The target was an acyl carrier protein from Streptomyces.

Target sequence: MMHAFEERIAKVLSTDFEITPDAVDSDVTLALLKFDSLTLVELALVLEKEFGITVEEGELTDTMTIGDTAALVAAKGTAVR

Starting nanobody (both chains are numbered sequentially): QVQLQESGGGLVQPGGSLRLSCAASGLTFRIVETGWFRQAPGKEREFVAMIIPFGPYTDYADSVKGRFTISRDNGKNTVYLQMDSLKPEDTAVYYCAALIVERLGPGNYRLDDSWGQGTQVTVSS

Folding the sequences together gives this model.
């Protein structure tokens, strides 16, 4: 079901982090994509700009999958936060 | 919970139009994506269209692009599927589905689905 958020995140990863679409799947962790503490901060900033949301420190971690990241972004756009 | 009720299905001639409605009730603030799926007899359920509530983001299956338009009302509790230029291949039960978010804790979210019962669309040849 999660089409729009994962697709847009995959585009961010391709455009801003040079990660090919082949490497992106809902179950892939950010650690597997080689995100470290510096690149997680960069990803958070790009997501904030792309989606108009606020990502608090510690909310985005390398143990999160692409699917988990999509859920975070989706939640930030609703009252559930 | 979130409950979904489809309406607007029926019988129409090829080239005709129908507008499906999906009315949401319950904890509707949890909805992060609403979409339409369809299932023809003997086939797997397939994606048709989706919309998200906090942006002009929509997507469509290739088979319906240019013919179907998904939209939502100002109150954000009803999502529509305008189906134009209908073909016999569009005959199916159409299901509304919502992607629901629940916060389990700080930075910990669960996504789940809510589905309507479906509405029959028949395009007679």
């Amino acid at each position: 079901m999660m089409h729009a958020f994962e697709e847009r995140i995959a585009k961010v990863l391709s455009t801003d982090f040079e990660i090919t679409p082949d490497a992106v799947d809902s179950d892939v962790t950010l650690a597997l994509l080689k995100f470290d503490s510096l690149t997680l901060v960069e990803l958070a900033l790009v997501l904030e700009k792309e989606f108009g949301i606020t990502v608090e420190e510690g909310e985005l971690t390398d143990t999160m999958t692409i699917g988990d990241t999509a859920a975070l972004v989706a939640a930030k756009g609703t009252a559930v936060r | 919970q979130v409950q979904l009720q489809e309406s607007g299905g029926g019988l129409v001639q090829p080239g005709g139009s129908l507008r499906l409605s999906c009315a949401a009730s319950g904890l509707t603030f949890r909805i992060v994506e609403t979409g339409w799926f369809r299932q023809a007899p003997g086939k797997e359920r397939e994606f048709v269209a989706m919309i998200i509530p906090f942006g002009p983001y929509t997507d469509y299956a290739d088979s319906v692009k240019g013919r179907f338009t998904i939209s939502r009302d100002n109150g954000k509790n009803t999502v529509y599927l305008q189906m134009d230029s209908l073909k016999p291949e569009d005959t199916a039960v159409y299901y509304c589905a919502a992607l629901i978010v629940e916060r389990l804790g700080p930075g910990n979210y669960r996504l789940d689905d809510s589905w309507g019962q479906g509405t029959q669309v028949t395009v007679s040849s």

All structures and binding outcomes here are in silico predictions from a model, not measurements.

## Design 1: F54Y/L99Q

Following F54Y/L99Q, the nanobody was predicted to bind less tightly than the starting design, which remained the incumbent. The swaps added a hydroxyl to Phe54 in CDR2 and replaced Leu99 in CDR3 with a polar amide. Neither design had a reliable pose, so the loss could not be traced to a contact.

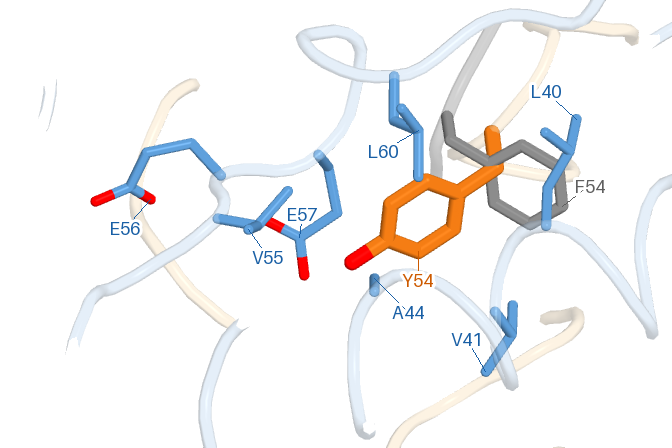
F54Y near target Leu40, Val41 and Ala44, with the old binder laid onto the new pose (old side chain gray, new one orange, target residues blue). Here and below, any dashes link polar atoms that lie close in one sampled model; some don't hold up in repeat predictions, and the text doesn't count them.

## Design 2: D113Y

Given D113Y, predicted binding dropped. The swap traded a small acidic side chain in CDR3 for a bulky, neutral ring. The binder's placement was uncertain before and after, leaving open whether charge or size mattered.

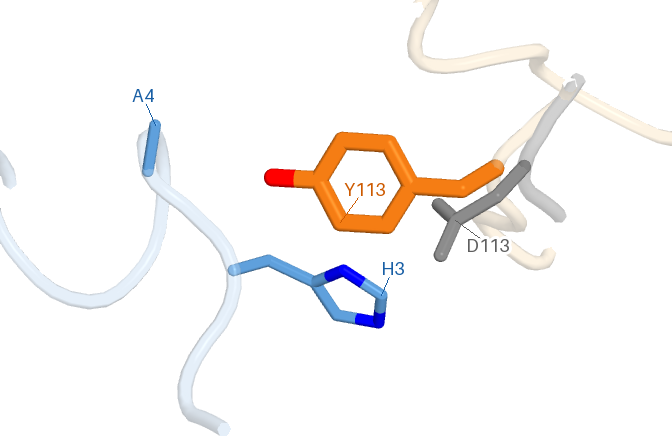
D113Y near target His3 and Ala4, with the old binder laid onto the new pose.

## Design 3: I31Y/E33P/Y109F

Against the incumbent, I31Y/E33P/Y109F likely lost on predicted binding. In CDR1, position 31 became aromatic and Glu33 gave way to proline, which lacks both its charge and its backbone NH. Tyr109 in CDR3 lost its hydroxyl. With no dependable pose, no single swap could be blamed.

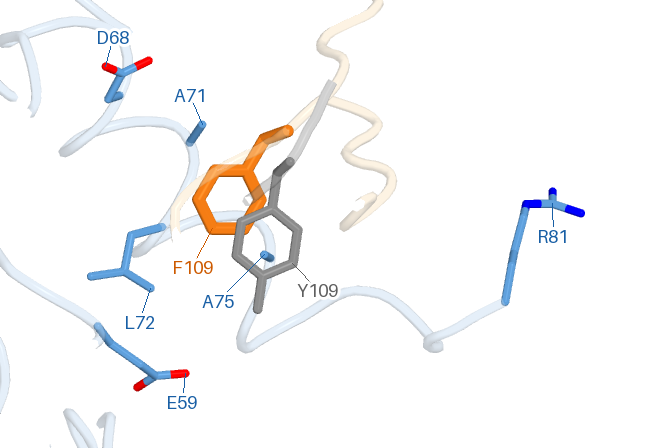
Y109F with target Ala71, Leu72 and Ala75.

## Design 4: E102Y

The E102Y swap seemed to hurt modelled binding. It replaced a CDR3 carboxylate with an aromatic ring, offering more surface for packing, but the model still found no convincing arrangement of the two proteins.

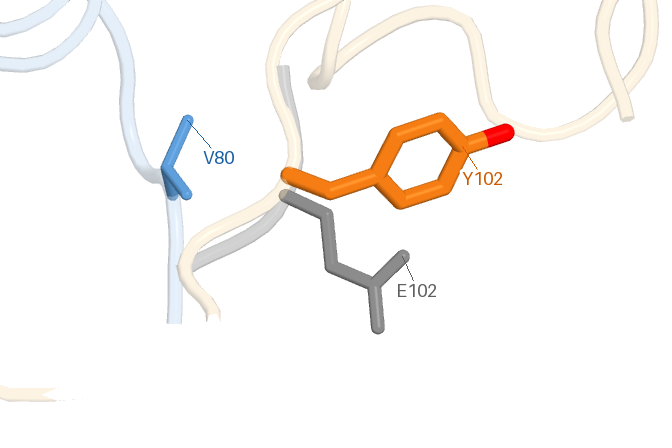
E102Y with target Val80.

## Design 5: F54R

With F54R, the nanobody was expected to bind less tightly. This isolated a change at CDR2 position 54, from a nonpolar ring to a flexible, positively charged chain. The result suggested a preference for phenylalanine over arginine, although the unresolved pose could not show why.

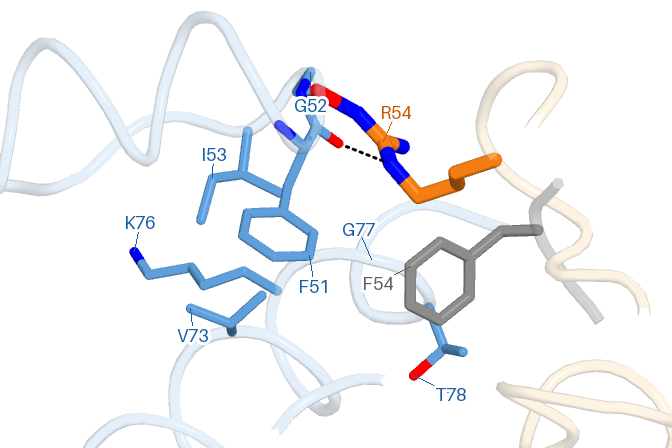
F54R with target Phe51, Gly77 and Thr78.

## Design 6: L111V

Computed binding fell with L111V. Valine kept this CDR3 position hydrophobic but shortened its reach and moved the branch next to the backbone. No trustworthy contacts were available for either residue.

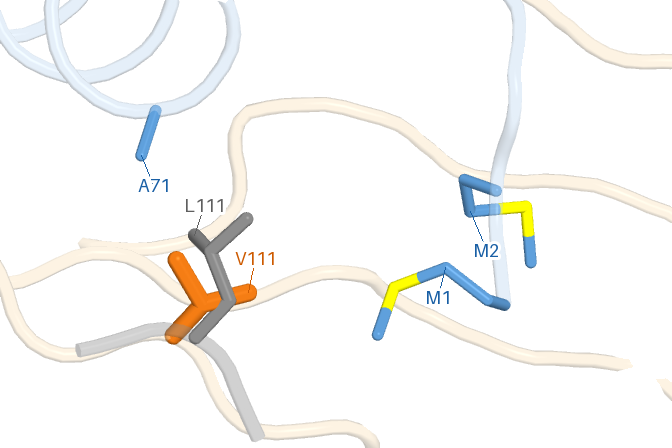
L111V with target Met1, Met2 and Ala71.

## Design 7: I52A/Y57W/D59L

I52A/Y57W/D59L likely trailed the incumbent in predicted binding. All three swaps lay in CDR2, where they trimmed Ile52 to a methyl group, enlarged the ring at 57 and made position 59 hydrophobic. The complex remained poorly defined, and their effects could not be separated.

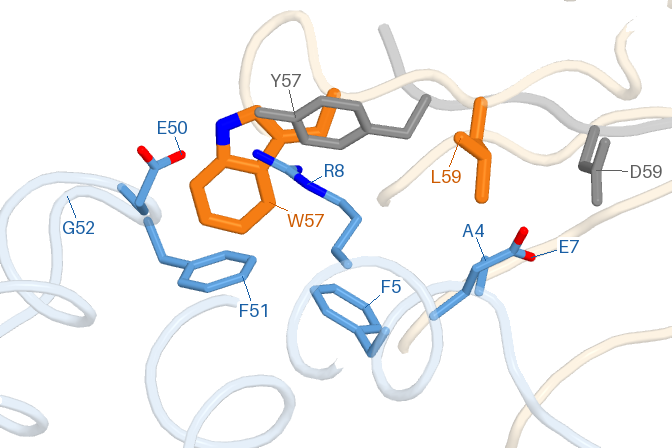
Y57W/D59L with target Ala4, Phe5, Arg8 and Phe51.

## Design 8: Y109I

The Y109I swap appeared to weaken predicted binding. A broad aromatic side chain in CDR3 became a smaller, branched one without a hydroxyl. Hydrophobicity alone was apparently insufficient at this position, though no reliable pose supported that inference.

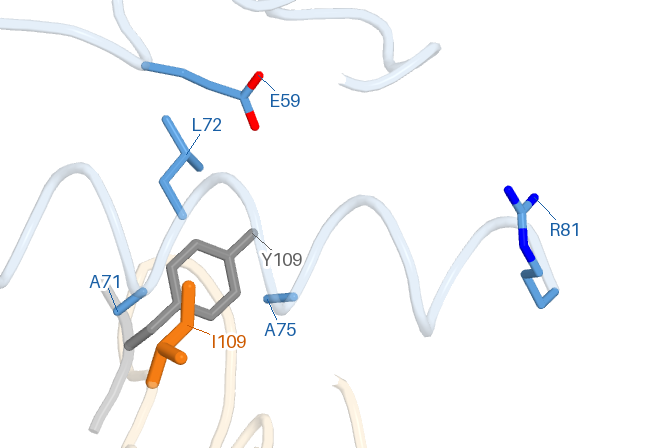
Y109I with target Ala71, Leu72 and Ala75.

## Design 9: L111I

After L111I, the nanobody was predicted to hold the target less tightly. Isoleucine matches leucine in size but, like valine, branches next to the backbone. The two results hinted that shape mattered at this CDR3 position, although its contacts remained unknown.

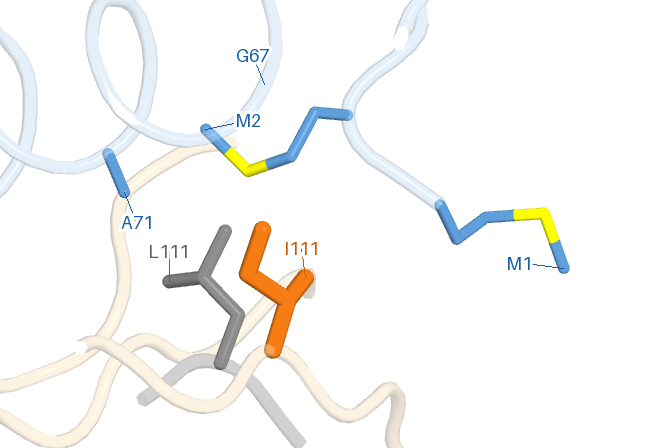
L111I with target Met1, Met2, Gly67 and Ala71.

## Design 10: R30F/I31T/F54P

Given R30F/I31T/F54P, modelled binding declined. CDR1 exchanged the charge of Arg30 for a ring and Ile31 for a smaller polar residue. In CDR2, proline removed the Phe54 ring and constrained the backbone. No credible pose emerged to distinguish these effects.

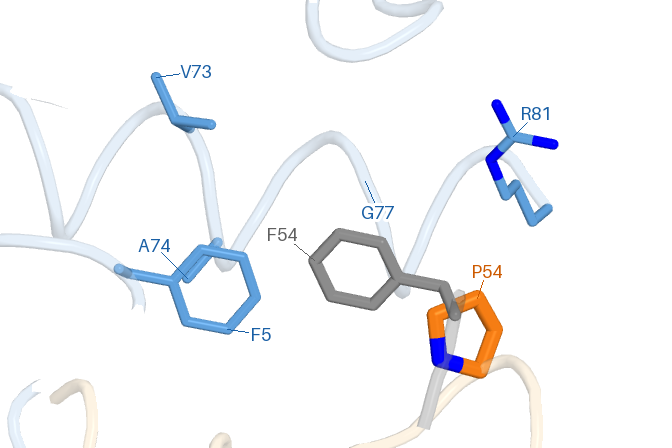
F54P with target Phe5, Ala74 and Gly77.

## Design 11: I52E/F54L/L111Q

Against the incumbent, I52E/F54L/L111Q likely lost on computed binding. Hydrophobic residues at CDR2 position 52 and CDR3 position 111 became acidic and polar, respectively, while position 54 lost its aromaticity. Reduced nonpolar surface was a possible cause, but the binding geometry stayed uncertain.

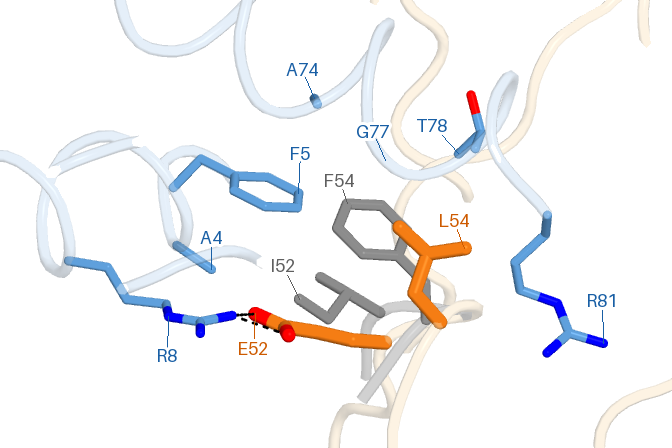
I52E/F54L with target Ala4, Phe5, Arg8 and Gly77.

## Design 12: D59S

The D59S swap seemed to harm predicted binding. Serine kept this CDR2 position small and polar while removing its negative charge. Neither version was placed reliably on the target, so contacts offered no explanation.

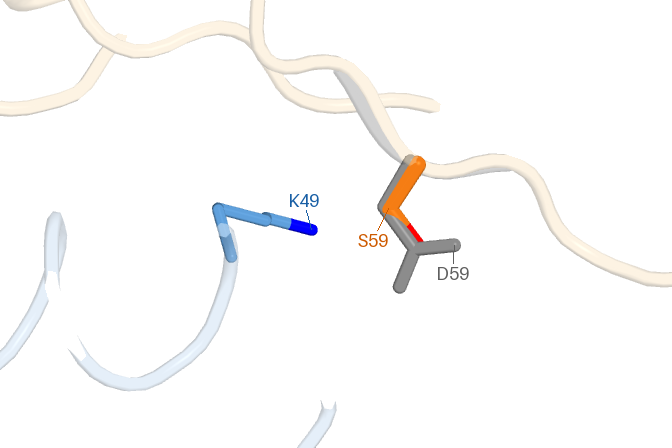
D59S near target Lys49, with the old binder laid onto the new pose.

## Design 13: Y57G/L111F

Following Y57G/L111F, the nanobody was expected to bind more weakly. Glycine removed the side chain at CDR2 position 57 and allowed more backbone freedom, while CDR3 position 111 gained a bulkier ring. The pose was again too uncertain to implicate either.

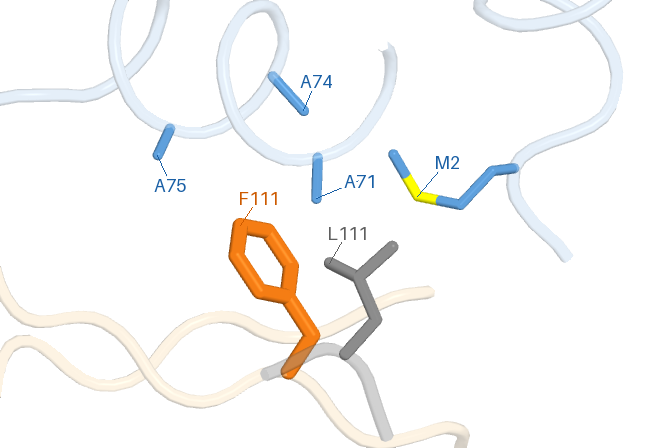
L111F with target Met2, Ala71, Ala74 and Ala75.

## Design 14: I52R/L99M

Predicted binding dropped with I52R/L99M. The pair put a positive charge in place of Ile52 in CDR2 and an unbranched nonpolar chain in place of Leu99 in CDR3. No dependable contacts accounted for the loss.

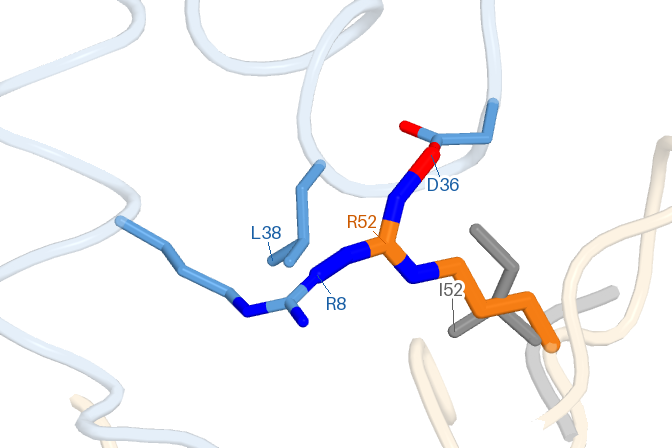
I52R near target Arg8, Asp36 and Leu38, with the old binder laid onto the new pose.

## Design 15: Y57Q/L111Y/D113I

Y57Q/L111Y/D113I likely fell behind the incumbent in modelled binding. CDR2 lost the Tyr57 ring, while CDR3 gained a ring at 111 and exchanged the Asp113 carboxylate for a hydrophobic group. The interface remained unresolved, and the starting design was still the incumbent.

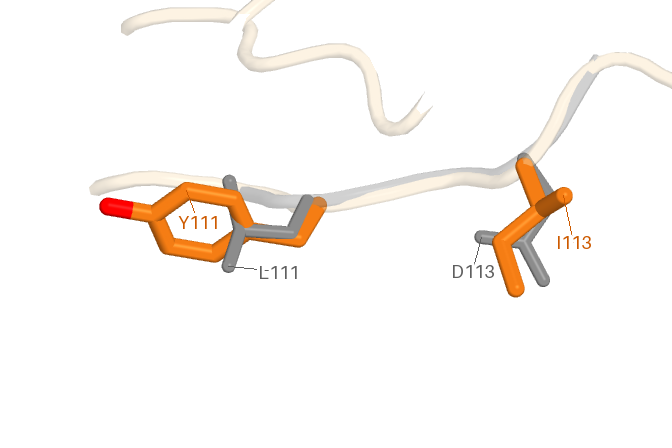
L111Y/D113I, with the old binder laid onto the new pose and no target residue close enough to draw.

## Design 16: D112E

The D112E swap seemed to help predicted binding, and this design became the incumbent. It lengthened an acidic CDR3 side chain by one methylene while keeping its charge. The model now settled on a pose, yet Glu112 made no persistent contact with the target. The benefit may have been indirect, perhaps through the conformation of the loop.

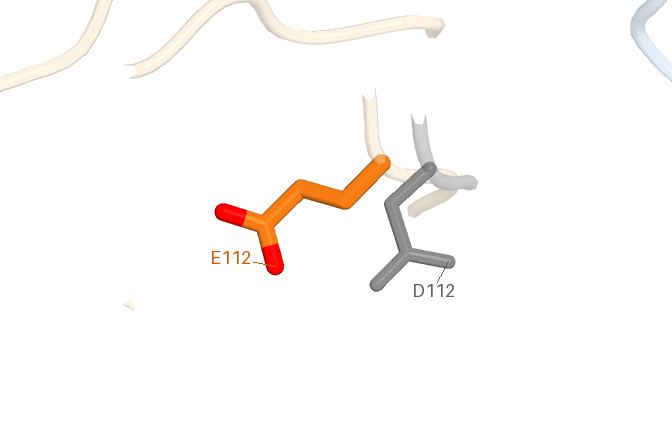
D112E, with the old binder laid onto the new pose and no target residue close enough to draw.

## Design 17: P53W/F54M

With P53W/F54M added, the nanobody was predicted to bind less tightly than the D112E incumbent. In the incumbent's CDR2, Pro53 had no lasting target contact, but Phe54 rested against target Phe5, Phe51, Gly77 and Thr78. After the swaps, the pose became unreliable.

A flat nonpolar ring plausibly suited this patch of aromatic and small residues better than flexible methionine. However, replacing proline with bulky tryptophan could also have disturbed the loop. Both swaps were discarded.

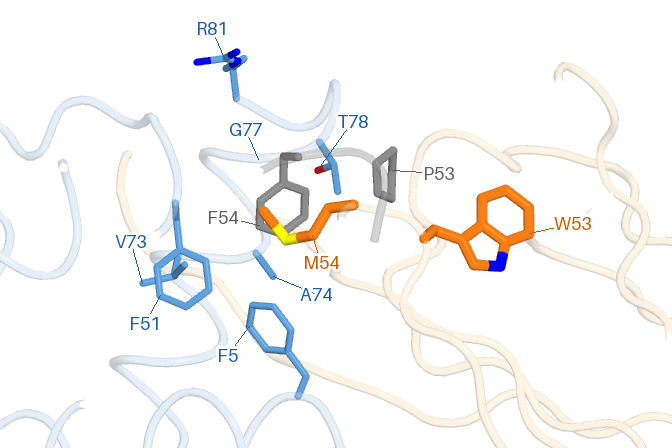
P53W/F54M with target Phe5, Phe51, Gly77 and Thr78.

## Design 18: G55D/E102R

Given G55D/E102R, predicted binding rose, and both swaps joined D112E in the new incumbent. In CDR2, Gly55 had only grazed target Phe51, whereas Asp55 formed a salt bridge with target Arg8. CDR3 position 102 reversed its charge but had no consistent target contact in either form.

Elsewhere, binder Arg30 gained packing against target Ala79, while binder Val101 and Leu111 lost their contacts with target Thr78 and Phe5, respectively. The new charge pair was a plausible source of the gain, but G55D was never tested alone.

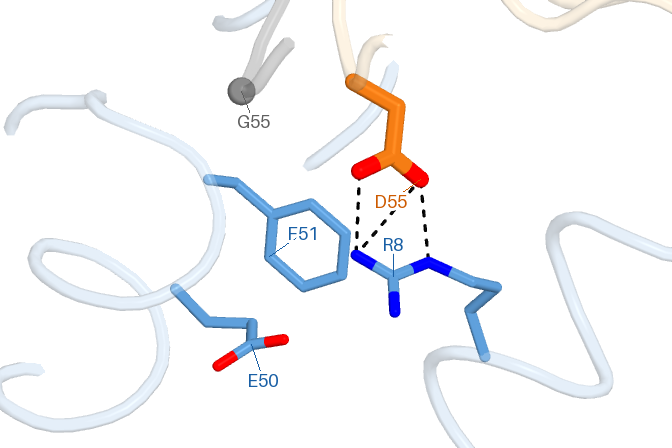
G55D with target Arg8, Glu50 and Phe51.

## Design 19: P56G/R103E/N108V

Against the incumbent, P56G/R103E/N108V likely won on predicted binding, and all three swaps were kept. They loosened the CDR2 backbone at 56 and, in CDR3, reversed the charge at 103 and made 108 hydrophobic. None of these positions engaged the target steadily before or after.

Binder Glu33 gained packing against target His3, while binder Arg30 lost its contact with target Ala79 and binder Phe54 lost target Thr78. These shifts suggested a small repositioning, but did not explain the gain or single out a swap.

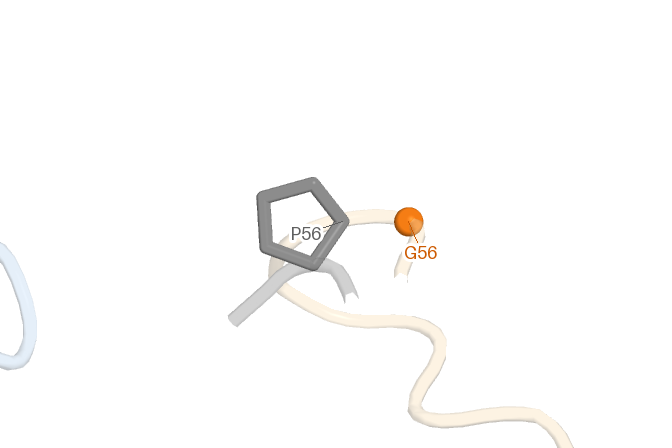
P56G, with no target residue close enough to draw.

## What the target favored

The best design overall was design 19, carrying G55D/P56G/E102R/R103E/N108V/D112E. Its predicted binding was far better than that of the start, although the model was only moderately confident in its interface.

Final sequence: QVQLQESGGGLVQPGGSLRLSCAASGLTFRIVETGWFRQAPGKEREFVAMIIPFDGYTDYADSVKGRFTISRDNGKNTVYLQMDSLKPEDTAVYYCAALIVRELGPGVYRLEDSWGQGTQVTVSS

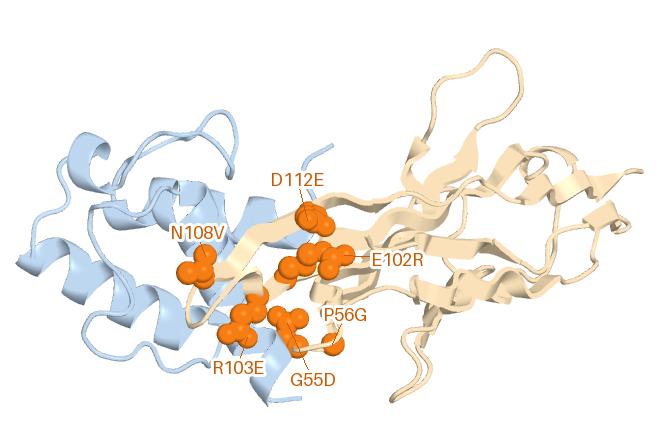
The whole final complex, with the target pale blue, the binder pale orange and side chains that differ from the start as orange spheres.

The predictions favored hydrophobic coverage of the target's N-terminal region and C-terminal helix. Target Phe5 was central, contacted by binder Val32, Ile52, Phe54 and Leu99. Binder Phe54 also lay against target Phe51 and Gly77, and binder Leu99 against target His3. Binder Met50 and framework Phe37 covered target Ala4 and Met1, respectively.

The alanine-rich C-terminal helix appeared to suit nonpolar side chains able to lie close against it. Binder Tyr109 covered target Ala71, Leu72 and Ala75, and binder Leu111 covered target Ala70 and Ala71. Binder Val101 met target Ala74 and Ala75, with binder Val32 also reaching Ala74.

Around this packing, the model favored matched polar groups. Binder Asp55 paired with target Arg8, and binder Glu33 packed against target His3 and Ala4 while hydrogen bonding to the backbone of Ala4 and Phe5. Binder Asp113 hydrogen bonded to target His3, and binder Arg30 both packed against and hydrogen bonded to target Thr78.

Single swaps argued against arginine at binder position 54, isoleucine at 109, valine or isoleucine at 111, tyrosine at 102 or 113, and serine at 59, though all were compared in a background without a reliable pose. Replacements of binder Arg30, Glu33, Ile52 and Leu99 lost only in combinations, making the case against them weaker. Overall, the predictions favored preserving the hydrophobic contacts, placing an acid opposite target Arg8, and exploring loop positions outside the interface, where five of the six retained swaps lay.